The target is the molybdopterin synthase sulfur carrier subunit from an Actinomycetes bacterium, and the binder is a nanobody, numbered here sequentially along its chain.

Target sequence: MQQVQVHLFAGARATSSDVIEVSPGTLTSVLEQCIAKYPSLSQAIPQCAYLVNGLTCGDMEQEISAGSRVDVLPRFAGGA

Starting nanobody: QVQLQESGGGLVQPGGSLRLSCAASGSISSRKIMGWYRQAPGKQREPVAISFSSGSLWYAEPVKGRFTISRDNAQNKVYLQMNSLKPEDTAVYYCWLLQFSRRLFSWGQGTQVTVSS

Here is the predicted structure of the unmutated complex.
Amino acid sequence: MQQVQVHLFAGARATSSDVIEVSPGTLTSVLEQCIAKYPSLSQAIPQCAYLVNGLTCGDMEQEISAGSRVDVLPRFAGGA
Amino acid sequence: QVQLQESGGGLVQPGGSLRLSCAASGSISSRKIMGWYRQAPGKQREPVAISFSSGSLWYAEPVKGRFTISRDNAQNKVYLQMNSLKPEDTAVYYCWLLQFSRRLFSWGQGTQVTVSS
Repeated sequence: MQQVQVHLFAGARATSSDVIEVSPGTLTSVLEQCIAKYPSLSQAIPQCAYLVNGLTCGDMEQEISAGSRVDVLPRFAGGA
Repeated sequence: QVQLQESGGGLVQPGGSLRLSCAASGSISSRKIMGWYRQAPGKQREPVAISFSSGSLWYAEPVKGRFTISRDNAQNKVYLQMNSLKPEDTAVYYCWLLQFSRRLFSWGQGTQVTVSS
């Protein structure tokens, strides 16, 4: 399958599948497609951290290739 | 910094229509998602309609065919035309705006819509 797999943790989504498949594009486009499928994510997703193939990505214009994995994680201040 | 101000709410009979407006001011990207949430008393907020930066639109099932979202990018406004209103549409309606490149989600104070005979 030539899609991008987006893995959501429970903090980003309360009640459905942990994985969304979307078309390749910029990180912004990938995240907008997630909101199109699950609109309640519109408030949570912008506040999350993003990993692209296991590496932190802060560049919202980075191109995300087919077959990539994107992890959407809650931002933690960490345990103190 | 973005401020949103809703208007156009009110009391209307079932079957009637209302047009909500939302004006956005401040530093606003040309690439933005705009939409409407609503919250009825005692319930959680639920999404109503979304206008994506691509031009694609989304509507919640209860409002499909009755509500239309539109936007005026030159004036940074978004509208919700609500037709064939039902008592279950009674809620406070909130305009919102999402700018991914700025990691910024903004929403207004809401406007009350009441559908009652």

Every structure and every outcome below was computed; none was measured in an assay.

The first step made three mutations, I50T/L98N/R103Y. According to the structural model, together they decreased binding to the target. In the starting design, I50 in CDR2 packed on target P39, and L98 in CDR3 packed on P46. R103, also in CDR3, hydrogen-bonded through its side chain to the backbone of P46 and C48 and lay against Y50, although target R75, of like charge, was close by. None of the three replacements could be placed with confidence. Threonine and asparagine are more polar than the residues they replaced, which may suit these greasy contacts poorly. The starting sequence remained the working design.

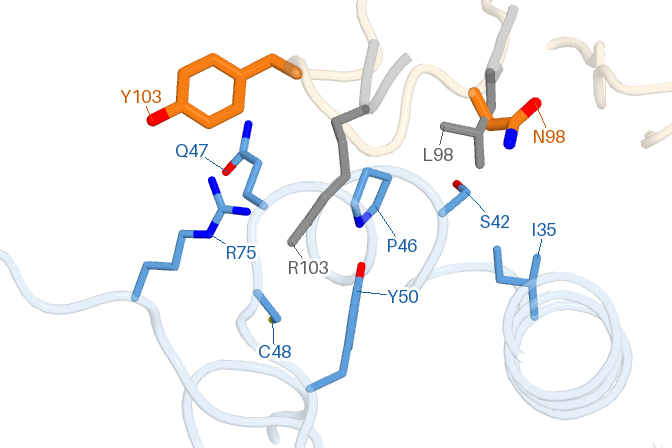
R103Y and L98N, laid onto the earlier design's pose, with the old side chains in gray, the new ones in orange and target residues including P46, C48 and R75 in blue. Only one of the repeated predictions is pictured each time, with dashes for its possible hydrogen bonds; the discussion ignores those that don't recur across predictions.

The second step paired S53N in CDR2 with R103G in CDR3. With S53N/R103G in place, predicted binding fell. S53 had hydrogen-bonded to target E32, while R103 had made the contacts with P46, C48 and Y50 already described. The model gave no dependable position for either new residue. Glycine has no side chain with which to replace arginine's hydrogen bonds, a likely part of the loss, though the asparagine cannot be judged separately. The working design was unchanged.

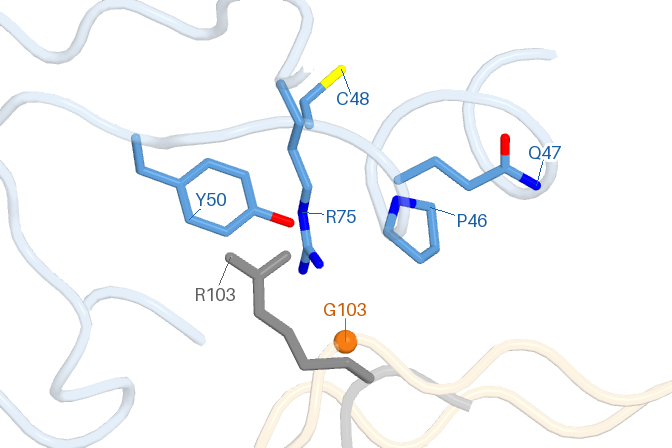
R103G beside target residues P46, Q47, C48, Y50 and R75.

The third step tried F52P in CDR2 with L98M in CDR3. The F52P/L98M variant's predicted binding to the target underperformed the running best. F52 had packed on I35 and A36 of the target, and L98 on P46. Where the new side chains would settle was unclear. Proline lacks phenylalanine's aromatic ring, so a loss of packing at I35 and A36 is plausible. Methionine is still hydrophobic, and its share in the result is unknown. The starting sequence was kept again.

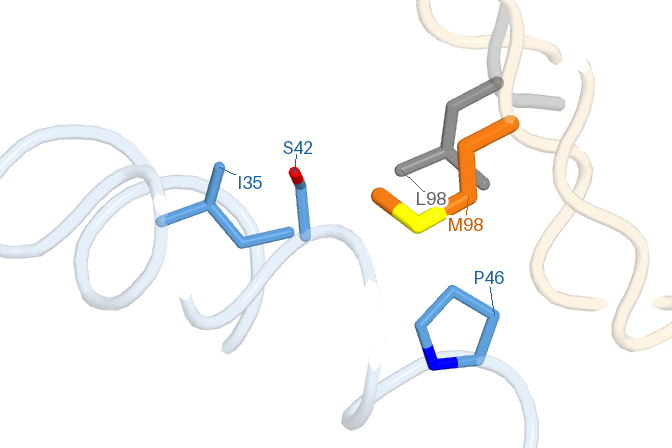
L98M beside target residues I35, S42 and P46.

The fourth step combined S29G in CDR1 with F100L and L104E in CDR3. In the computed complex, S29G/F100L/L104E rendered the binder far stickier toward the target. F100 had spread over T28, L31, E32, I35, I45, P46 and M60; L100 kept only T28, L31, I45 and M60. Position 29 had no steady target contact before or after, and E104 made only a marginal one with P46. Elsewhere, L98 gained packing on S42 and R103 on P46, while S53 gained a backbone hydrogen bond to E32. A smaller side chain at 100 may have let its neighbors settle closer, but the three mutations were not separated. All three were carried into the new working design.

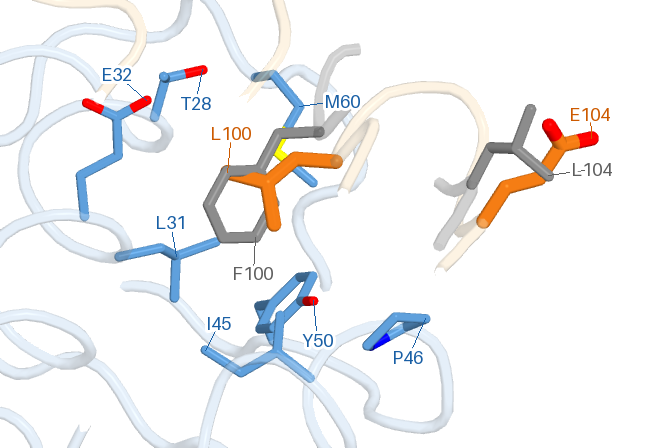
F100L and L104E beside target residues including T28, L31, I45, P46 and M60.

The fifth step made I33E in CDR1 with L100N and F105N in CDR3. According to the structural model, I33E/L100N/F105N greatly decreased binding to the target. I33 had packed on E32, L100 on T28, L31, I45 and M60, and F105 on S42 and Q43. All three new residues lacked a trustworthy placement. Glutamate at 33 would bring a second negative charge toward E32, and this probably hurt, alongside two polar replacements for hydrophobic side chains. None of the three was retained.

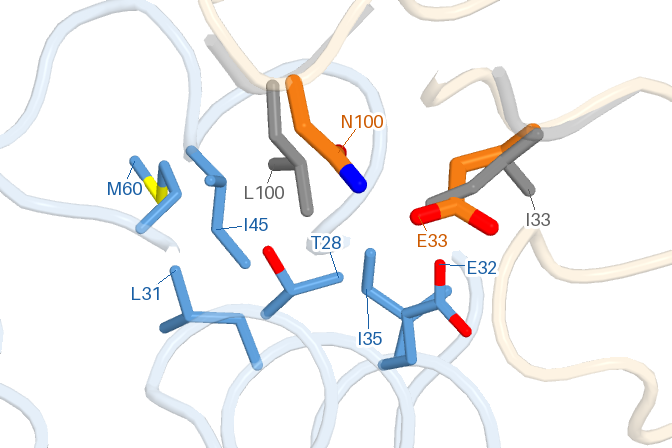
L100N and I33E, laid onto the earlier design's pose, beside target residues including T28, E32, I45 and M60.

The sixth step changed two CDR2 residues, I50Y and S54A. With I50Y/S54A in place, predicted binding fell sharply. I50 had packed on P39, and S54 had made a backbone hydrogen bond to E32. Neither new residue had a position that could be relied on. Tyrosine is much larger than isoleucine and may crowd the surface around P39. Alanine still has a backbone, so the contacts alone do not explain what S54A contributed. The working design stayed as it was.

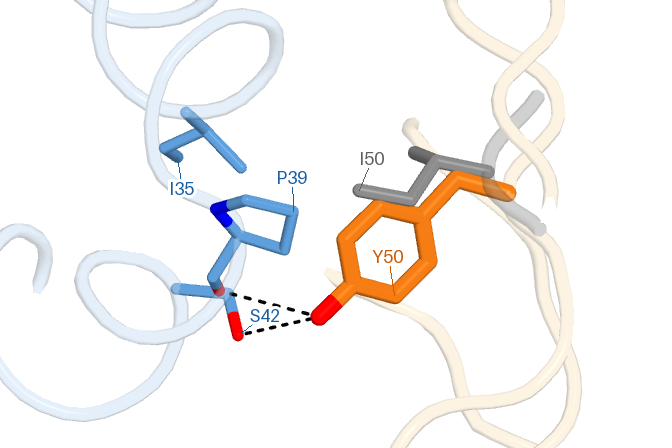
I50Y beside target residues I35, P39 and S42.

The seventh step joined W58N in CDR2 to L100V in CDR3. The W58N/L100V variant's predicted binding fell far below that of the running best. W58 had packed on A36 and P39 while its side chain hydrogen-bonded to the backbone of A36. N58 kept that hydrogen bond but lost the packing. V100 still touched T28 and L31 but no longer reached I45 or M60. The shared feature is lost hydrophobic contact from smaller side chains, which probably outweighed the hydrogen bond that survived. Both mutations were dropped.

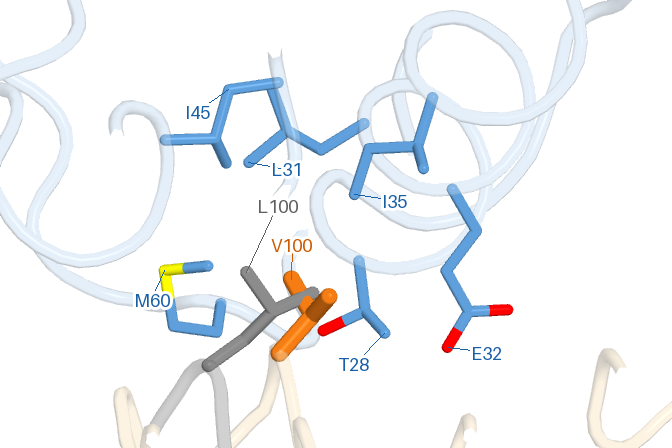
L100V beside target residues T28, L31, E32, I35, I45 and M60.

The eighth step made F52V in CDR2 and R103K in CDR3. In this prediction, F52V/R103K rendered the binder far less sticky toward the target. F52 now packed on E32, I35 and A36, and R103 on P46 and R75, with a side-chain hydrogen bond to the backbone of C48. The replacements could not be located with confidence. Valine is smaller and has no ring, so it would be expected to cover less of the surface. Lysine keeps the positive charge, so a change of charge cannot account for the result. The working design held.

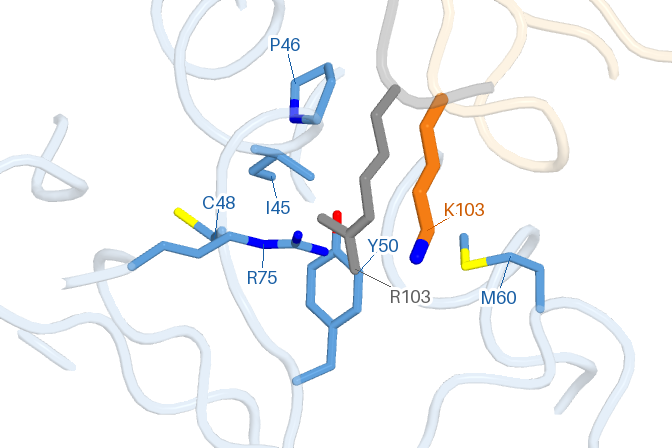
R103K beside target residues including P46, C48, M60 and R75.

The ninth step introduced R31L in CDR1 and S53V in CDR2. According to the structural model, R31L/S53V increased binding to the target. R31 had formed a salt bridge with E61; L31 gave that up and packed on M60 and E61 instead. S53 had bonded to E32 through both backbone and side chain; V53 kept the backbone hydrogen bond and added packing on T28 and E32. Hydrophobic contact with M60 and T28 may have repaid the lost polar interactions, though the two mutations were not tested apart. Both joined the working design, alongside the three from the fourth step.

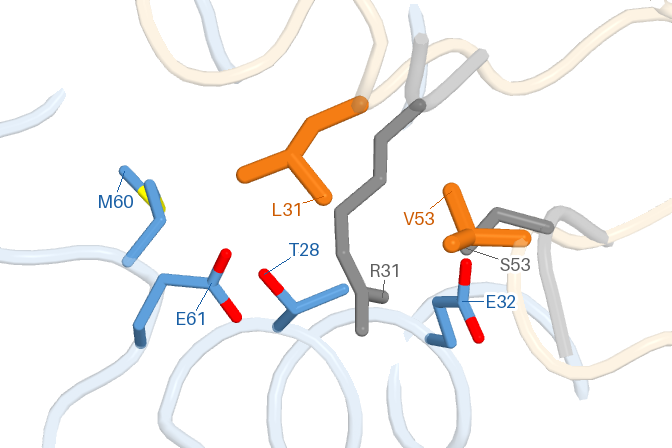
S53V and R31L beside target residues T28, E32, M60 and E61.

The tenth step tried L31E in CDR1, I50S in CDR2 and F105W in CDR3. With L31E/I50S/F105W in place, predicted binding fell steeply. L31 had packed on M60 and E61, I50 had only grazed I35 and P39, and F105 had packed on S42, Q43 and P46. No new side chain found a convincing position. Glutamate near E61 sets like charges together, a probable cost. Tryptophan is aromatic like phenylalanine but larger, and its own effect stayed hidden. L31, I50 and F105 were kept.

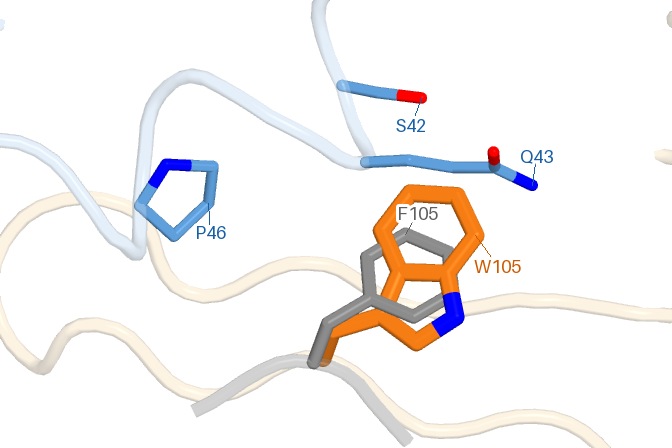
F105W beside target residues S42, Q43 and P46.

The eleventh step put polar side chains at two positions, F52K in CDR2 and R103N in CDR3. The F52K/R103N variant's predicted binding was far weaker than the running best's. F52 had lain against E32, I35 and A36, and R103 had packed on P46 and R75 while bonding to the backbone of C48. The model could not fix either replacement. Lysine might have been drawn to E32, but it has no aromatic surface for I35 and A36, which may have mattered more. The working design did not change.

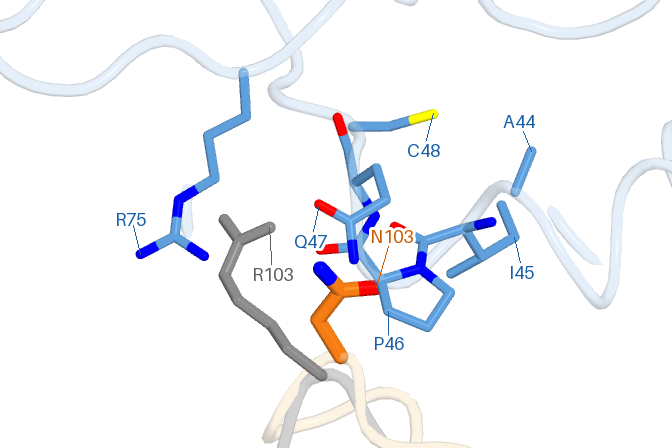
R103N, laid onto the earlier design's pose, beside target residues including P46, C48 and R75.

The twelfth step made I33L in CDR1 with V53P and W58Y in CDR2. In the computed complex, I33L/V53P/W58Y rendered the binder far less sticky toward the target. L33 kept E32 and added I35. P53 still packed on E32 but lost T28 and the backbone hydrogen bond. Y58 packed on P39 alone, without tryptophan's packing on A36 or hydrogen bond to its backbone. The contacts lost at 53 and 58 probably outweighed the one gained at 33. All three mutations were left behind.

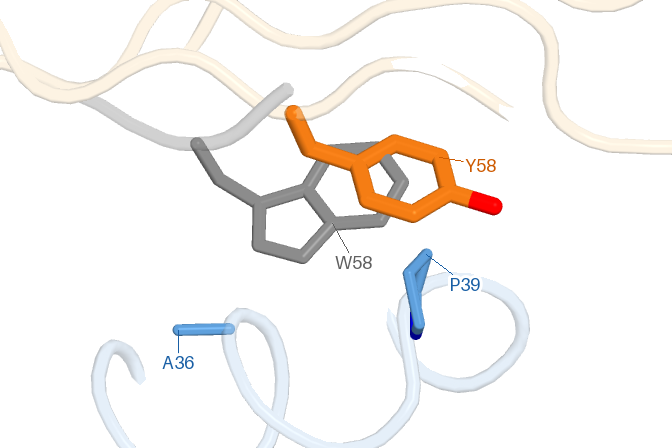
W58Y beside target residues A36 and P39.

The thirteenth step trimmed or reshaped three side chains: I33T in CDR1, I50L in CDR2 and F105V in CDR3. According to the structural model, I33T/I50L/F105V strongly decreased binding to the target. T33 only brushed E32, L50 only brushed P39, and V105 held P46 but lost S42 and Q43. Nearby, Y37 lost its hydrogen bond to Q43. Valine's smaller, non-aromatic side chain likely covers less of this patch than phenylalanine's. The working design was retained.

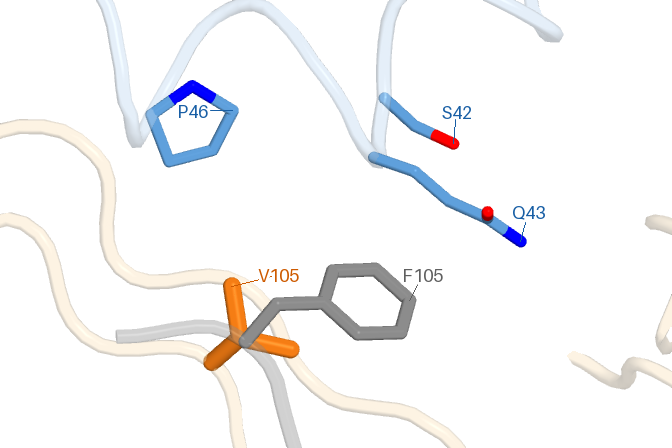
F105V beside target residues S42, Q43 and P46.

The fourteenth step combined F52Y in CDR2 with L98I and R103I in CDR3. With F52Y/L98I/R103I in place, predicted binding dropped by a wide margin. F52 had packed on E32, I35 and A36, L98 on S42, I45 and P46, and R103 on P46 and R75. The new arrangement was too uncertain to read. Isoleucine at 103 removes a like charge near R75, but it also cannot make arginine's side-chain hydrogen bond to C48, a plausible net loss. None of the mutations was adopted.

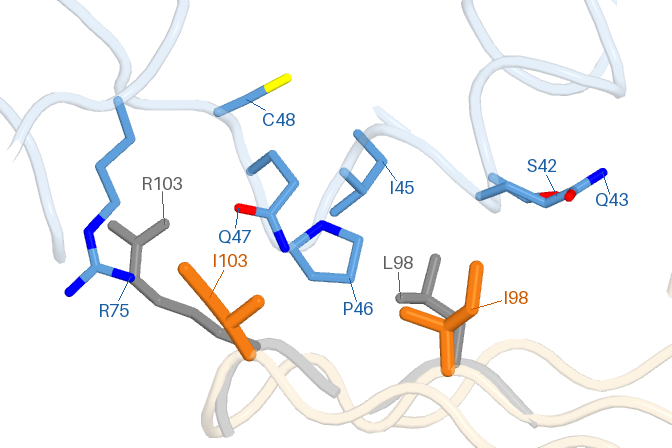
R103I and L98I, laid onto the earlier design's pose, beside target residues including S42, I45, P46, C48 and R75.

The fifteenth step joined L31Q in CDR1, F52Y in CDR2 and L98F in CDR3. The L31Q/F52Y/L98F variant's predicted binding lagged far behind the running best. L31 had packed on M60 and E61, F52 on E32, I35 and A36, and L98 on S42, I45 and P46. All three substitutes lacked a settled pose. Glutamine is more polar than leucine and probably suits M60 less well; the parts played by the two aromatic residues remain unresolved. The working design stood.

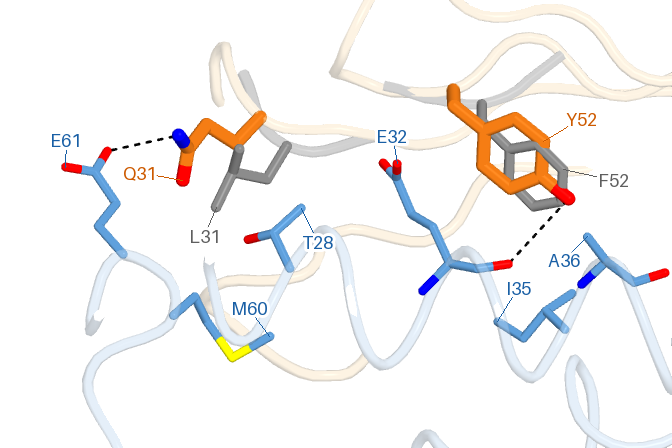
F52Y and L31Q beside target residues including T28, E32, I35, A36 and M60.

The sixteenth step replaced two phenylalanines with aliphatic residues, F52L in CDR2 and F105I in CDR3. In this prediction, F52L/F105I rendered the binder far less sticky toward the target. F52 had covered E32, I35 and A36, and F105 had covered S42, Q43 and P46. Neither new contact could be resolved. Both replacements stay hydrophobic, so the loss of aromatic rings is the likelier problem. Both phenylalanines were kept.

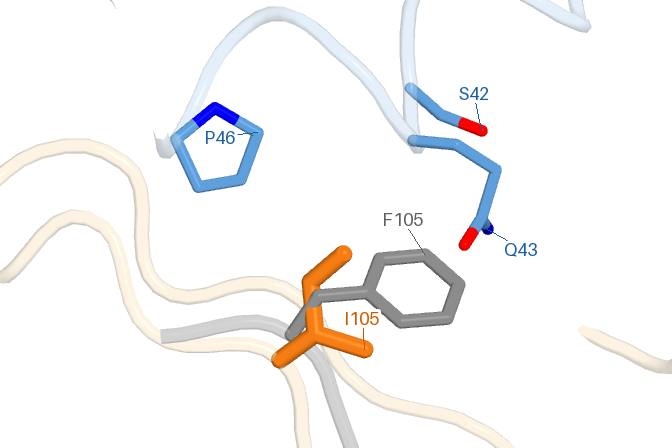
F105I beside target residues S42, Q43 and P46.

The seventeenth step paired F52W in CDR2 with R103K in CDR3. According to the structural model, F52W/R103K greatly decreased binding to the target. F52 had packed on E32, I35 and A36; R103 had packed on P46 and R75 and bonded to the backbone of C48. Neither replacement was placed reliably. Tryptophan keeps aromaticity but adds bulk, and lysine keeps the charge but not arginine's shape, so closeness in kind was apparently not enough for this pair. The working design was again unchanged.

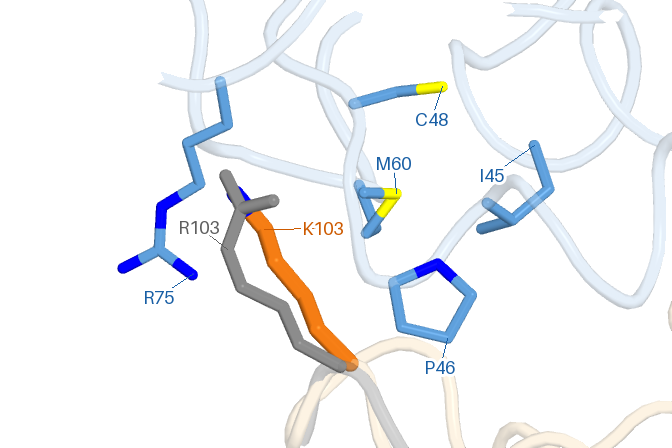
R103K, laid onto the earlier design's pose, beside target residues I45, P46, C48, M60 and R75.

The best design overall was therefore the one from the ninth step, carrying S29G, R31L, S53V, F100L and L104E, with predicted binding far above the start.

Final nanobody: QVQLQESGGGLVQPGGSLRLSCAASGSIGSLKIMGWYRQAPGKQREPVAISFVSGSLWYAEPVKGRFTISRDNAQNKVYLQMNSLKPEDTAVYYCWLLQLSRREFSWGQGTQVTVSS

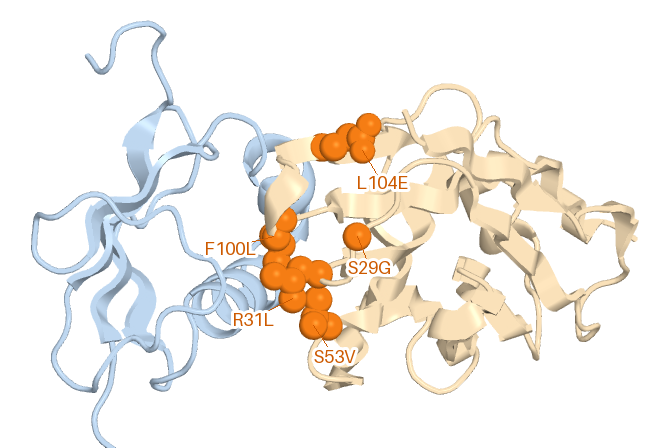
The whole final complex, with the target in pale blue, the binder in pale orange and the side chains that differ from the start as orange spheres.

For this target, the predictions favor a largely hydrophobic binder surface with a few well-placed hydrogen bonds. Position 52 faces E32, I35 and A36, and phenylalanine outlasted every replacement tried there, always in combination. Phenylalanine at 105, over S42, Q43 and P46, has similar support. Tryptophan at 58 both packs on A36 and P39 and bonds to the backbone of A36; asparagine and tyrosine each kept only part of that. Leucine is favored at 100, near T28 and M60, and at 98, near S42, I45 and P46. Leucine at 31 and valine at 53 came in together, adding contact with M60 and T28, while the backbone of 53 still bonds to E32. Arginine at 103 is favored despite R75 nearby, since no substitute, lysine included, did better in company. Isoleucine at 33 and 50 is also best left alone, although the contact at 50 is slight. The predictions advise against acidic side chains facing E32 or E61, and against giving up broad hydrophobic contact for a lone polar one. Because mutations were always made in groups, these preferences are inferences about positions, not measured contributions.